Q: The target is the DUF2293 domain-containing protein from unclassified Bartonella, and the binder is a 74-residue minibinder. All structures and binding outcomes discussed here are computer predictions; nothing was measured.
Target sequence: MTTKRNETHSKILTKLFPAIPFIDAEAIKEAVTAKHLRKFPPSIAIWLAAIAYIRHSYTDYDQLRDDGYDRDSALHFVRDSINETLTIWRSSRYLEDDEEQQLI
Starting binder, the first template: SEEEEKDAPQDFFQYARQDINGGDPNEIMAGLIAVAKESPEFLEKVKELMREMLKKHGEELTPELIAAAREILA

Structure prediction before any mutation:
């Protein structure tokens, strides 16, 4: 029975991304039900689904991979694009690089 | 997709590293335990992060999660 988990996902999503467009929110709520995400706590599952969705929908990530860049390089090049979408959604959380994490 | 399925543990590791100083340690450890059990190809990365979590946040973790982590590390 996943009805309570789905309600939890919706609540987390709205809190995390207060300005997310309806279309994007619906896509993420569908993506988060994937079998491979069920093992994670709900807040983490939502974040993983959201980041994958943004990466493929709002960045050049897929094109970079098709051009031959490895995953880590492609992610590095699109980090600012992902954070730009997160800013538009007014997210409380952003992607940091290793140098920024070191300052904390 | 298949790429998304393979990406989830790697995206989780980035999430975990970013939150290791400011996040919820019990949620991060629960995620590490889950990846270890379901994605053996990432076991060495999981162990690396588990050791760091125990060192930095051991007093914040529940005894049940500590025990599970130590069992995986053994």
């Amino acid at each position: 029975m996943t009805t309570k988990r789905n309600e939890t996902h919706s609540k987390i999503l709205t809190k995390l991304f207060p300005a997310i467009p309806f279309i994007d929110a619906e896509a993420i709520k569908e993506a988060v039900t994937a079998k491979h995400l069920r093992k994670f706590p709900p807040s983490i599952a939502i974040w993983l689904a959201a980041i994958a969705y943004i990466r493929h929908s709002y960045t050049d990530y897929d094109q970079l991979r098709d051009d031959g860049y490895d995953r880590d390089s492609a992610l590095h090049f699109v980090r600012d694009s992902i954070n730009e979408t997160l800013t538009i959604w007014r997210s409380s959380r952003y992607l940091e690089d290793d140098e920024e994490q070191q300052l904390i | 997709s298949e790429e998304e399925e393979k990406d989830a543990p790697q995206d989780f590791f980035q999430y975990a590293r970013q939150d290791i100083n400011g996040g919820d340690p019990n949620e991060i450890m629960a995620g590490l335990i889950a990846v270890a059990k379901e994605s053996p190809e990432f076991l060495e990365k999981v162990k690396e992060l588990m050791r760091e979590m125990l060192k930095k946040h051991g007093e914040e973790l529940t005894p049940e999660l500590i025990a599970a982590a130590r069992e995986i590390l053994a």
The first step combines three mutations, R17F/A30S/S39I. Arg17 is on the binder's helix 1, Ala30 on helix 2 and Ser39 in a loop. Does the variant bind better or worse than the template?

A: Worse; binding is predicted to drop, and the template stays as it was. Before the change, the binder's Arg17 only grazes the target's Gln101, and Ala30 only grazes Pro41. Phe17 and Ser30 hold no steady contact, and position 39 has none before or after. Little is lost on paper, so the contacts don't fully explain the result, and the three mutations can't be separated.

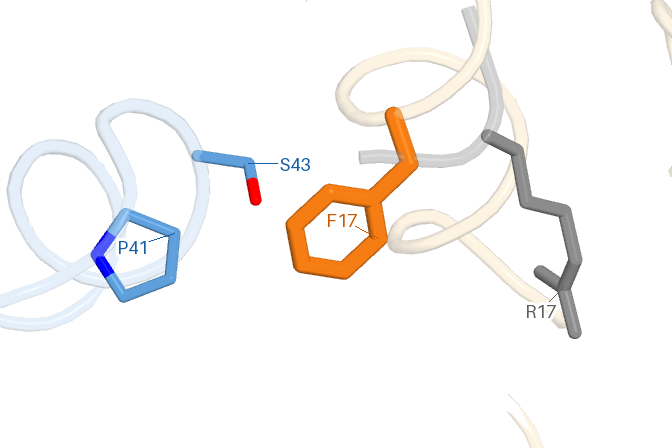
Close-up of R17F, with the old binder laid onto the new pose: old side chain gray, new one orange, and the target's Pro41 and Ser43 blue. In every panel, a dashed line is a polar contact in that particular model; the text goes by what most predictions agree on, which may be fewer bonds.

Q: The next step is a single mutation, D11S, in the middle of helix 1. Which way does predicted binding move?

A: Sharply downward: binding is expected to deteriorate a great deal, so Asp11 stays. In the template, Asp11 forms salt bridges with two target arginines, Arg55 and Arg71. Ser11 keeps only a hydrogen bond to Arg71. The likely reason is charge: serine is polar but neutral, so it can't pair ionically with either arginine.

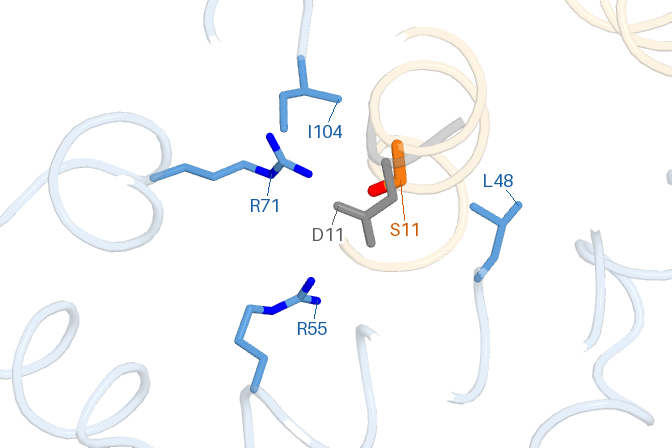
Close-up of D11S, with the target's Leu48, Arg55, Arg71 and Ile104.

Q: Now V35Q, on helix 2, where the binder's Val35 lies against the target's Phe40. Is the variant a stronger binder than the template, or a weaker one?

A: A much weaker one, by prediction, and valine is kept. Val35 makes a greasy contact with Phe40. Gln35 merely brushes Phe40 and Lys39, and the nearby salt bridge between the binder's Glu38 and the target's Lys39 disappears as well. A polar side chain is probably a poor partner for the phenylalanine ring.

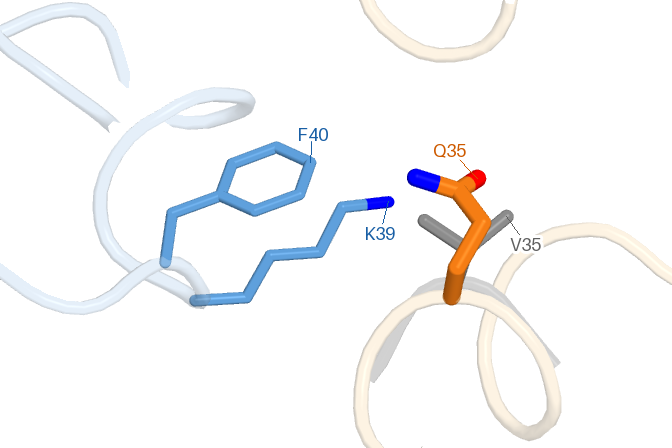
Close-up of V35Q, with the target's Lys39 and Phe40.

Q: Glu38 is also on helix 2, and it pairs with the target's Lys39. Take E38A alone: better or worse than the template?

A: Neither; predicted binding is about the same, and the template keeps Glu38. The glutamate both rests against Lys39 and forms a salt bridge with it. Ala38 loses the charge but still touches the lysine. This salt bridge therefore seems to contribute little, perhaps because the remaining contact is enough.

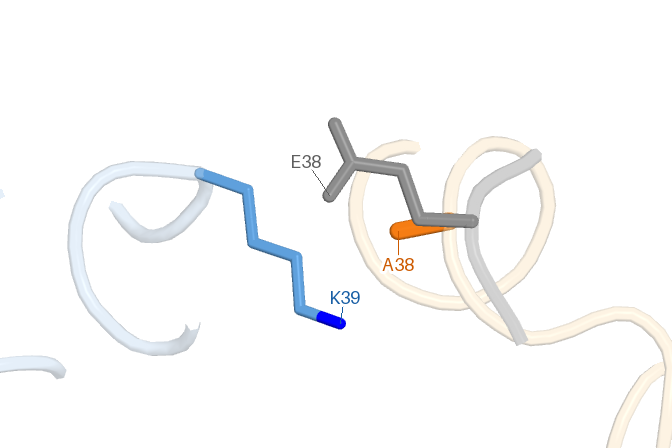
Close-up of E38A, with the target's Lys39.

Q: The next step is D7E/Q18E/E38N. Asp7 and Gln18 are on helix 1, and Glu38 is on helix 2. What is the direction of change?

A: Strongly downward: the model expects much poorer binding, and all three mutations are dropped. In the template, Asp7 forms salt bridges with the target's Arg55 and Arg71, while Gln18 hydrogen-bonds to the backbone of Tyr94 and Glu96. The variant isn't placed reliably on the target, so it offers no new contacts to interpret. Losing Glu38's charge is an unlikely sole cause, since E38A is nearly neutral. One possible factor is that Q18E puts a negative charge beside the target's Glu96.

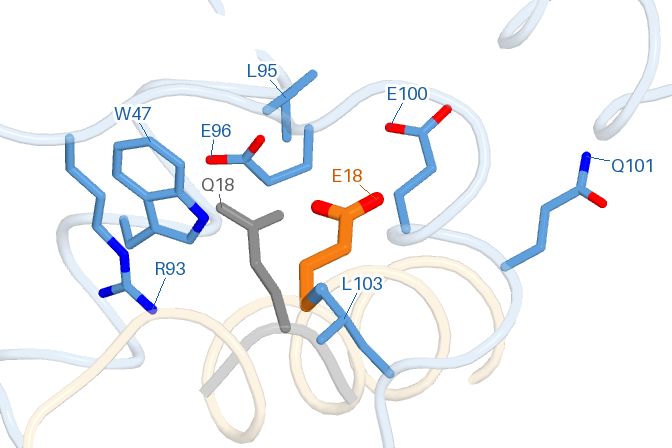
Close-up of Q18E, with the target's Trp47, Arg93, Leu95, Glu96, Glu100, Gln101 and Leu103.

Q: Back to position 11, this time with a greasy side chain: D11L. Stronger or weaker than the template?

A: Far weaker, according to the prediction, so Asp11 remains. Leu11 gives up both salt bridges, to Arg55 and Arg71, and settles against the target's Ile51. Nearby, the binder's Glu3 gains contacts with Tyr61 and Glu4 touches Ala52, but Gln10 loses Arg71 and Gln18 loses its hydrogen bond to Glu96. A hydrophobic contact apparently doesn't make up for the missing negative charge between two arginines.

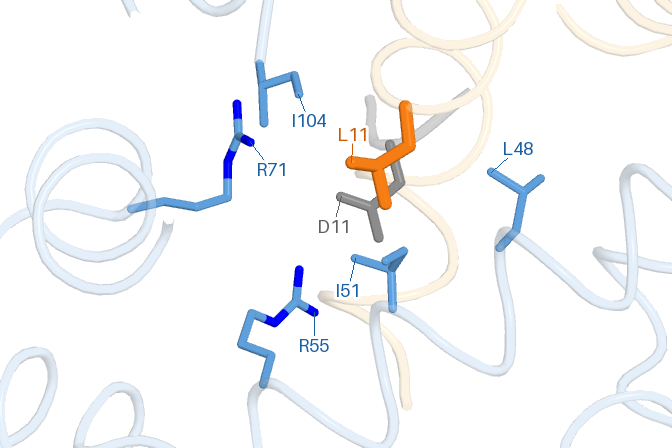
Close-up of D11L, with the target's Leu48, Ile51, Arg55, Arg71 and Ile104.

Q: Y15Q/R17E/Q18E changes three neighbors on helix 1. Tyr15 lies against the target's Ile44, Trp47 and Arg93. Would this variant bind better or worse?

A: Much worse, as modelled, and the template is unchanged. The prediction finds no trustworthy placement for the variant, so its contacts can't be compared one by one. What is at stake is Tyr15's broad aromatic contact, Arg17's light touch on Gln101 and Gln18's hydrogen bonds to the backbone of Tyr94 and Glu96. Loss of the aromatic ring may matter, but the step doesn't isolate it.

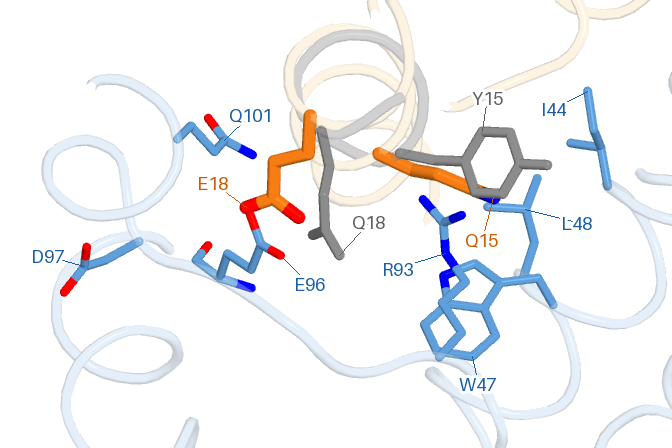
Close-up of Q18E and Y15Q, with the variant laid onto the earlier design's pose and the target's Ile44, Trp47, Leu48, Arg93, Glu96, Asp97 and Gln101.

Q: Asp19, near the end of helix 1, forms a salt bridge with the target's Arg93. D19E keeps the charge and lengthens the side chain. Which way does binding go?

A: Upward, and by a lot: binding is predicted to improve greatly. D19E is carried forward into the new template. Glu19 makes the same salt bridge with Arg93 that Asp19 did, so the listed contacts don't account for the size of the gain. The extra length may let the acid meet the arginine more comfortably, but that is only an inference.

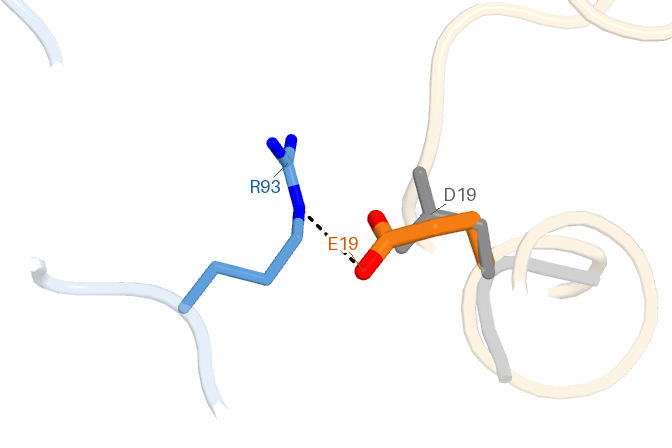
Close-up of D19E, with the target's Arg93.

Q: With Glu19 in place, the next step is Q10L/A16V/K56R. Positions 10 and 16 are on helix 1, and 56 is on helix 3, away from the target. Is this a stronger or a weaker binder than the new template?

A: A stronger one, by prediction, and all three mutations join the template. Leu10 rests on the target's Arg71, as Gln10 did. Val16 now grazes Ile104, where Ala16 had no steady contact, and the unchanged Arg17 also comes to lie against Ile104. Position 56 touches nothing before or after. Added hydrophobic surface on helix 1 may help, but the credit can't be divided among the three.

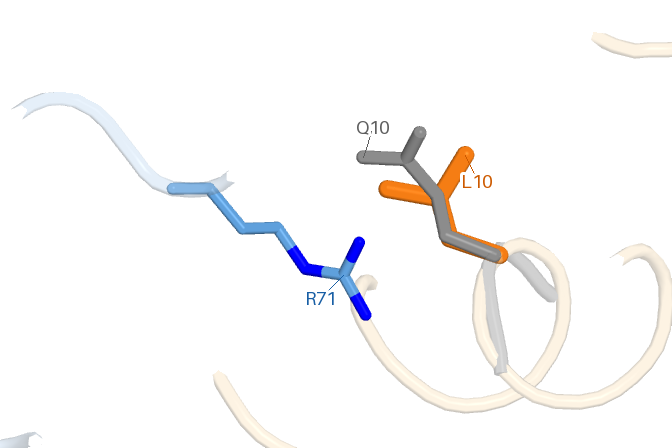
Close-up of Q10L, with the target's Arg71.

Q: L10Q/E19D/N21K restores the starting residues at 10 and 19 and puts a lysine in the loop after helix 1. Val16 and Arg56 stay. Better or worse than the template?

A: Far worse, the model expects, so Leu10, Glu19 and Asn21 are kept. Gln10 still touches the target's Arg71, and Asp19 still pairs with Arg93. Lys21 just grazes Ile104, while the binder's Arg17 and Ile20 lose their contacts with Ile104 and Ala30 loses Pro41. The drop fits the earlier gain from D19E, though L10Q and N21K may share the blame.

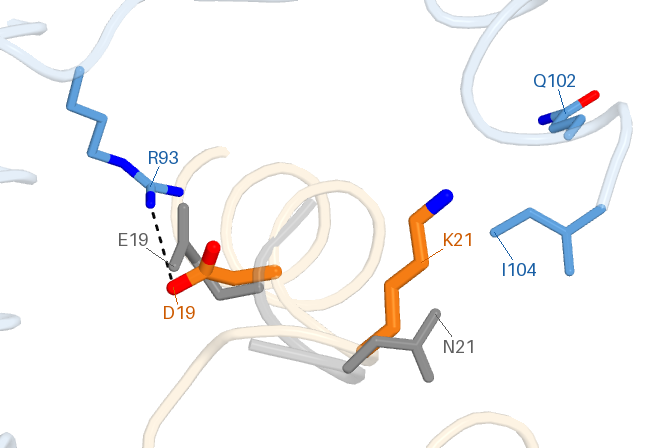
Close-up of E19D and N21K, with the target's Arg93, Gln102 and Ile104.

Q: Next comes R17N/Q18R/I20H, all near the end of helix 1, where the template meets the target's 94–104 stretch. What is the direction of change?

A: Downward: binding is predicted to weaken, and the template stands. Arg17 and Ile20 both rest on Ile104 beforehand. Gln18 hydrogen-bonds to the backbone of Tyr94 and Glu96 and also packs against Leu95, Glu96 and Gln101. Afterward, Asn17 and Arg18 have no steady contact, and His20 only brushes Glu96. Losing so many contacts at once plausibly explains the drop, without showing which loss matters most.

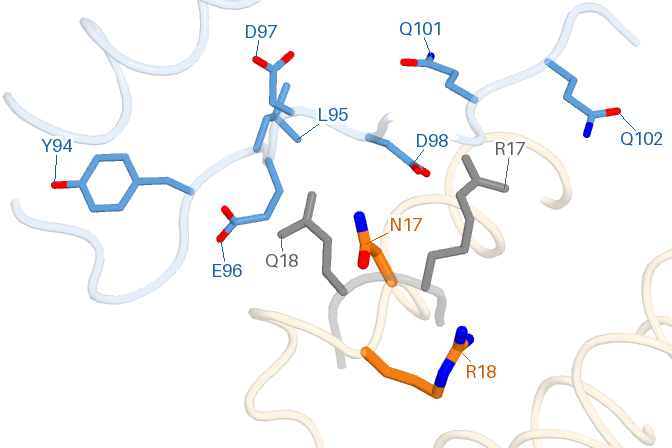
Close-up of Q18R and R17N, with the target's Tyr94, Leu95, Glu96, Asp97, Asp98, Gln101 and Gln102.

Q: D11M/Y15D/R56M returns to two helix 1 positions in the heart of the interface, along with position 56 on helix 3. Stronger or weaker than the template?

A: Much weaker, by prediction, and nothing is carried forward. Met11 loses the salt bridges to the target's Arg55 and Arg71 and only skims several residues, including Leu48 and Ile51. Asp15 hydrogen-bonds to Trp47 and pairs with Arg93, but no longer packs against Ile44. The whole binder also shifts on the target. The missing charge at 11 is a likely contributor, as D11S and D11L are both heavily penalized alone.

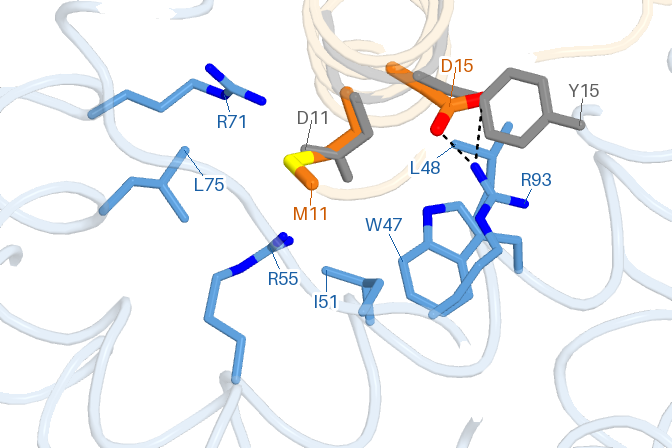
Close-up of D11M and Y15D, with the target's Trp47, Leu48, Ile51, Arg55, Arg71, Leu75 and Arg93.

Q: E48A is a single mutation on helix 3, where Glu48 lies at the fringe of the interface. Better or worse?

A: Neither; binding is predicted to be about the same, and the template keeps Glu48. The glutamate only grazes the target's Ile104, and Ala48 has no steady contact. An acid beside a hydrophobic isoleucine probably offers little to lose.

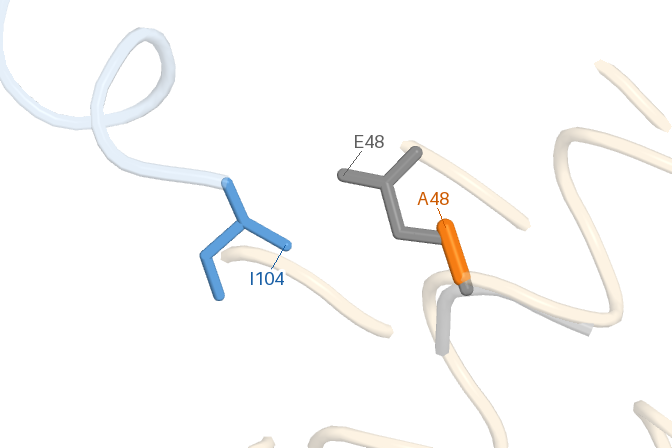
Close-up of E48A, with the target's Ile104.

Q: E52V is also on helix 3, at a position with no steady target contact. Does predicted binding move up or down?

A: No clear movement either way; the variant is expected to bind about as well, and the template is unchanged. Val52 doesn't reach the target, just as Glu52 didn't. The binder's Glu4 picks up a contact with the target's His56, but with no evident benefit.

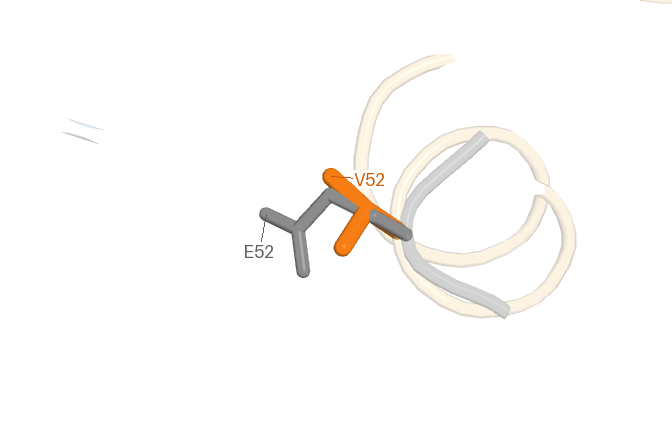
Close-up of E52V, where no target residue is near enough to be drawn.

Q: E5R/E19S/N21F changes both ends of helix 1 and the loop after it. Glu5 rests on the target's His36, and Glu19 pairs with Arg93. Is the variant stronger or weaker?

A: Weaker, by prediction, so the template holds. Arg5 still rests on His36, and Phe21 finds no steady partner. Ser19 swaps the salt bridge with Arg93 for a hydrogen bond. Contacts from Arg17 and Ile20 to Ile104, and from Gln18 to Gln101, also vanish. Loss of the negative charge facing Arg93 is a reasonable suspect, though the step doesn't isolate it.

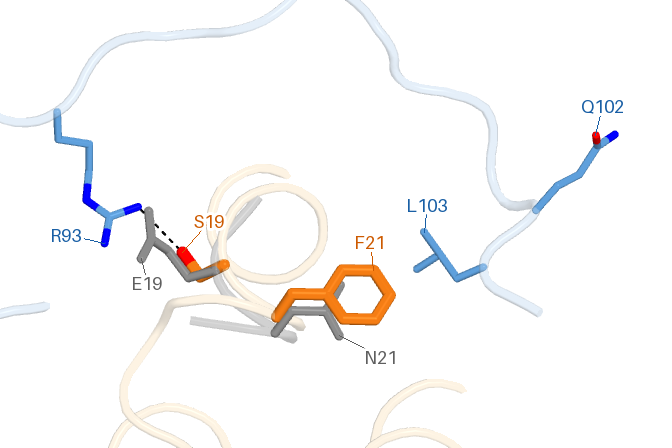
Close-up of E19S and N21F, with the target's Arg93, Gln102 and Leu103.

Q: E4P/L10I/A30R puts a proline near the start of helix 1, a differently branched side chain at 10, and an arginine on helix 2. Better or worse than the template?

A: Worse; a drop in binding is predicted, and all three are left out. Pro4 still grazes the target's His36 but no longer His56. Ile10 stays against Arg71, and Arg30 stays against Pro41. Gln18 loses its packing on Gln101. Most contacts survive, so they explain little. Proline tends to disfavor helices, which may contribute.

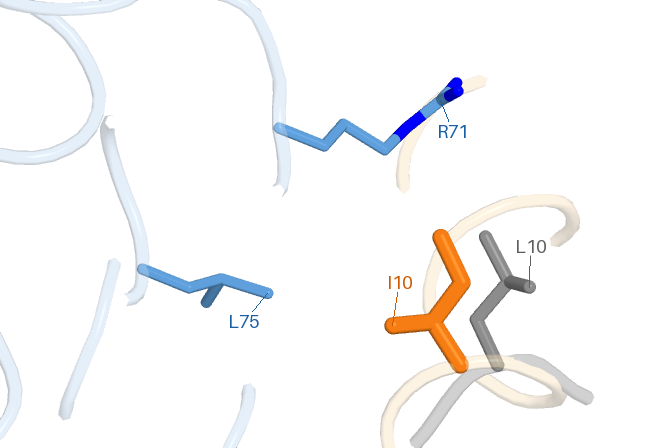
Close-up of L10I, with the target's Arg71 and Leu75.

Q: R17K/I20V/A34G makes three conservative changes, two on helix 1 and one on helix 2. Which direction?

A: No directional change is predicted, and the template keeps its own residues. Lys17 packs against the target's Gln101 and Ile104, where Arg17 touched only Ile104. Val20 loses steady contact with Ile104, and Gly34 only grazes Lys39, though the binder's Val35 now reaches Lys39 too. Small gains and losses may cancel, and lysine preserves the positive charge at 17.

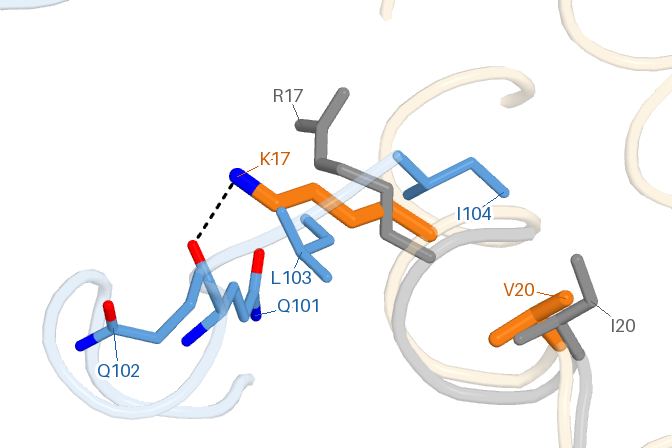
Close-up of R17K and I20V, with the target's Gln101, Gln102, Leu103 and Ile104.

Q: V35K puts a charged side chain where the binder's Val35 meets the target's Phe40. Stronger or weaker?

A: Far weaker, the model predicts, and valine stays. The variant has no dependable placement, so there is no new contact to describe. As with V35Q, a hydrophobic side chain facing Phe40 is replaced by a hydrophilic one, which probably suits the spot badly.

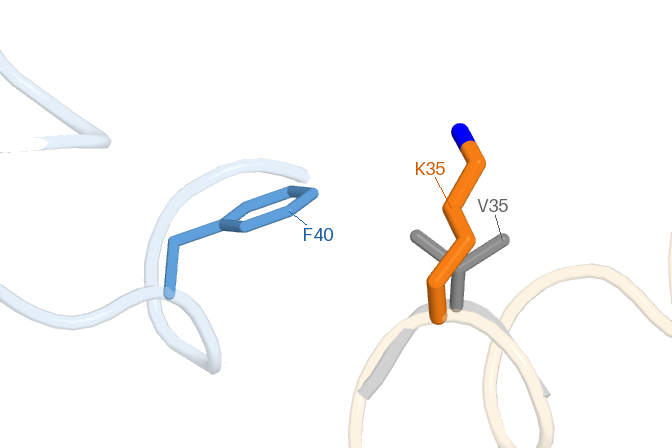
Close-up of V35K, with the variant laid onto the earlier design's pose and the target's Phe40.

Q: K6A/Y15F/G31A changes two helix 1 positions and one on helix 2. Y15F removes only the tyrosine's hydroxyl. Better or worse?

A: Neither; predicted binding is about the same, and the template is retained. Phe15 keeps the contacts with the target's Ile44, Trp47 and Arg93, which suggests the ring matters more than the hydroxyl. Ala31 packs on Phe40, and position 6 touches nothing either way. Arg17 and Ile20 lose Ile104, and Gln18 loses Gln101, without any clear cost.

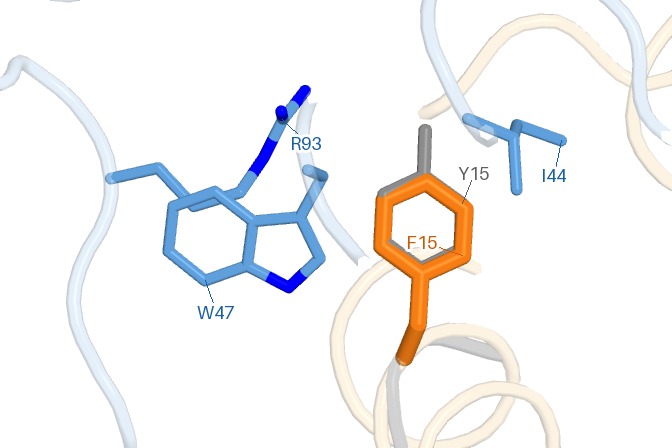
Close-up of Y15F, with the target's Ile44, Trp47 and Arg93.

Q: Which design is the overall best, and how does it differ from the start?

A: It is the template carrying Q10L, A16V, D19E and K56R, and it is predicted to bind far better than the starting design.
Final binder: SEEEEKDAPLDFFQYVRQEINGGDPNEIMAGLIAVAKESPEFLEKVKELMREMLKRHGEELTPELIAAAREILA

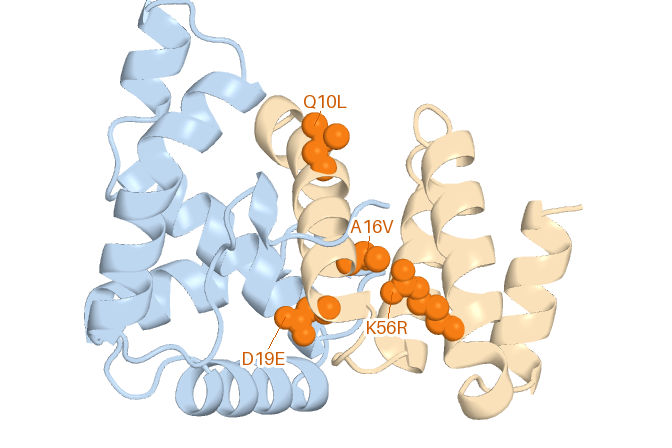
The whole final complex, with the target pale blue, the binder pale orange, and the side chains that differ from the start shown as orange spheres.

Q: So what does this target want from a binder?

A: The predictions favor an acidic helix 1 facing the target's arginines. Position 11 calls for aspartate between Arg55 and Arg71: serine and leucine each fail badly alone, and methionine fails in company. Position 19 favors glutamate against Arg93, the clearest single gain. Asp7 also pairs with Arg55 and Arg71, but its only test is a combined one.

Greasy and aromatic contacts matter as well. Position 35 needs a hydrophobic side chain against Phe40, and glutamine and lysine should be avoided. Position 15 appears to want an aromatic ring over Ile44 and Trp47: phenylalanine is tolerated, while the steps with glutamine or aspartate do much worse. Leucine at 10 looks favorable against Arg71, though it was never tested alone. Glutamine at 18 is the safer choice, since every step replacing it loses binding, always alongside other changes.

Other places are forgiving. Glu38, Glu48 and Glu52 can each be replaced singly at little predicted cost, and contacts with Ile104 can disappear without a clear penalty. Phe12 and Glu27 also touch the target, but with no mutation tried there, their importance remains open.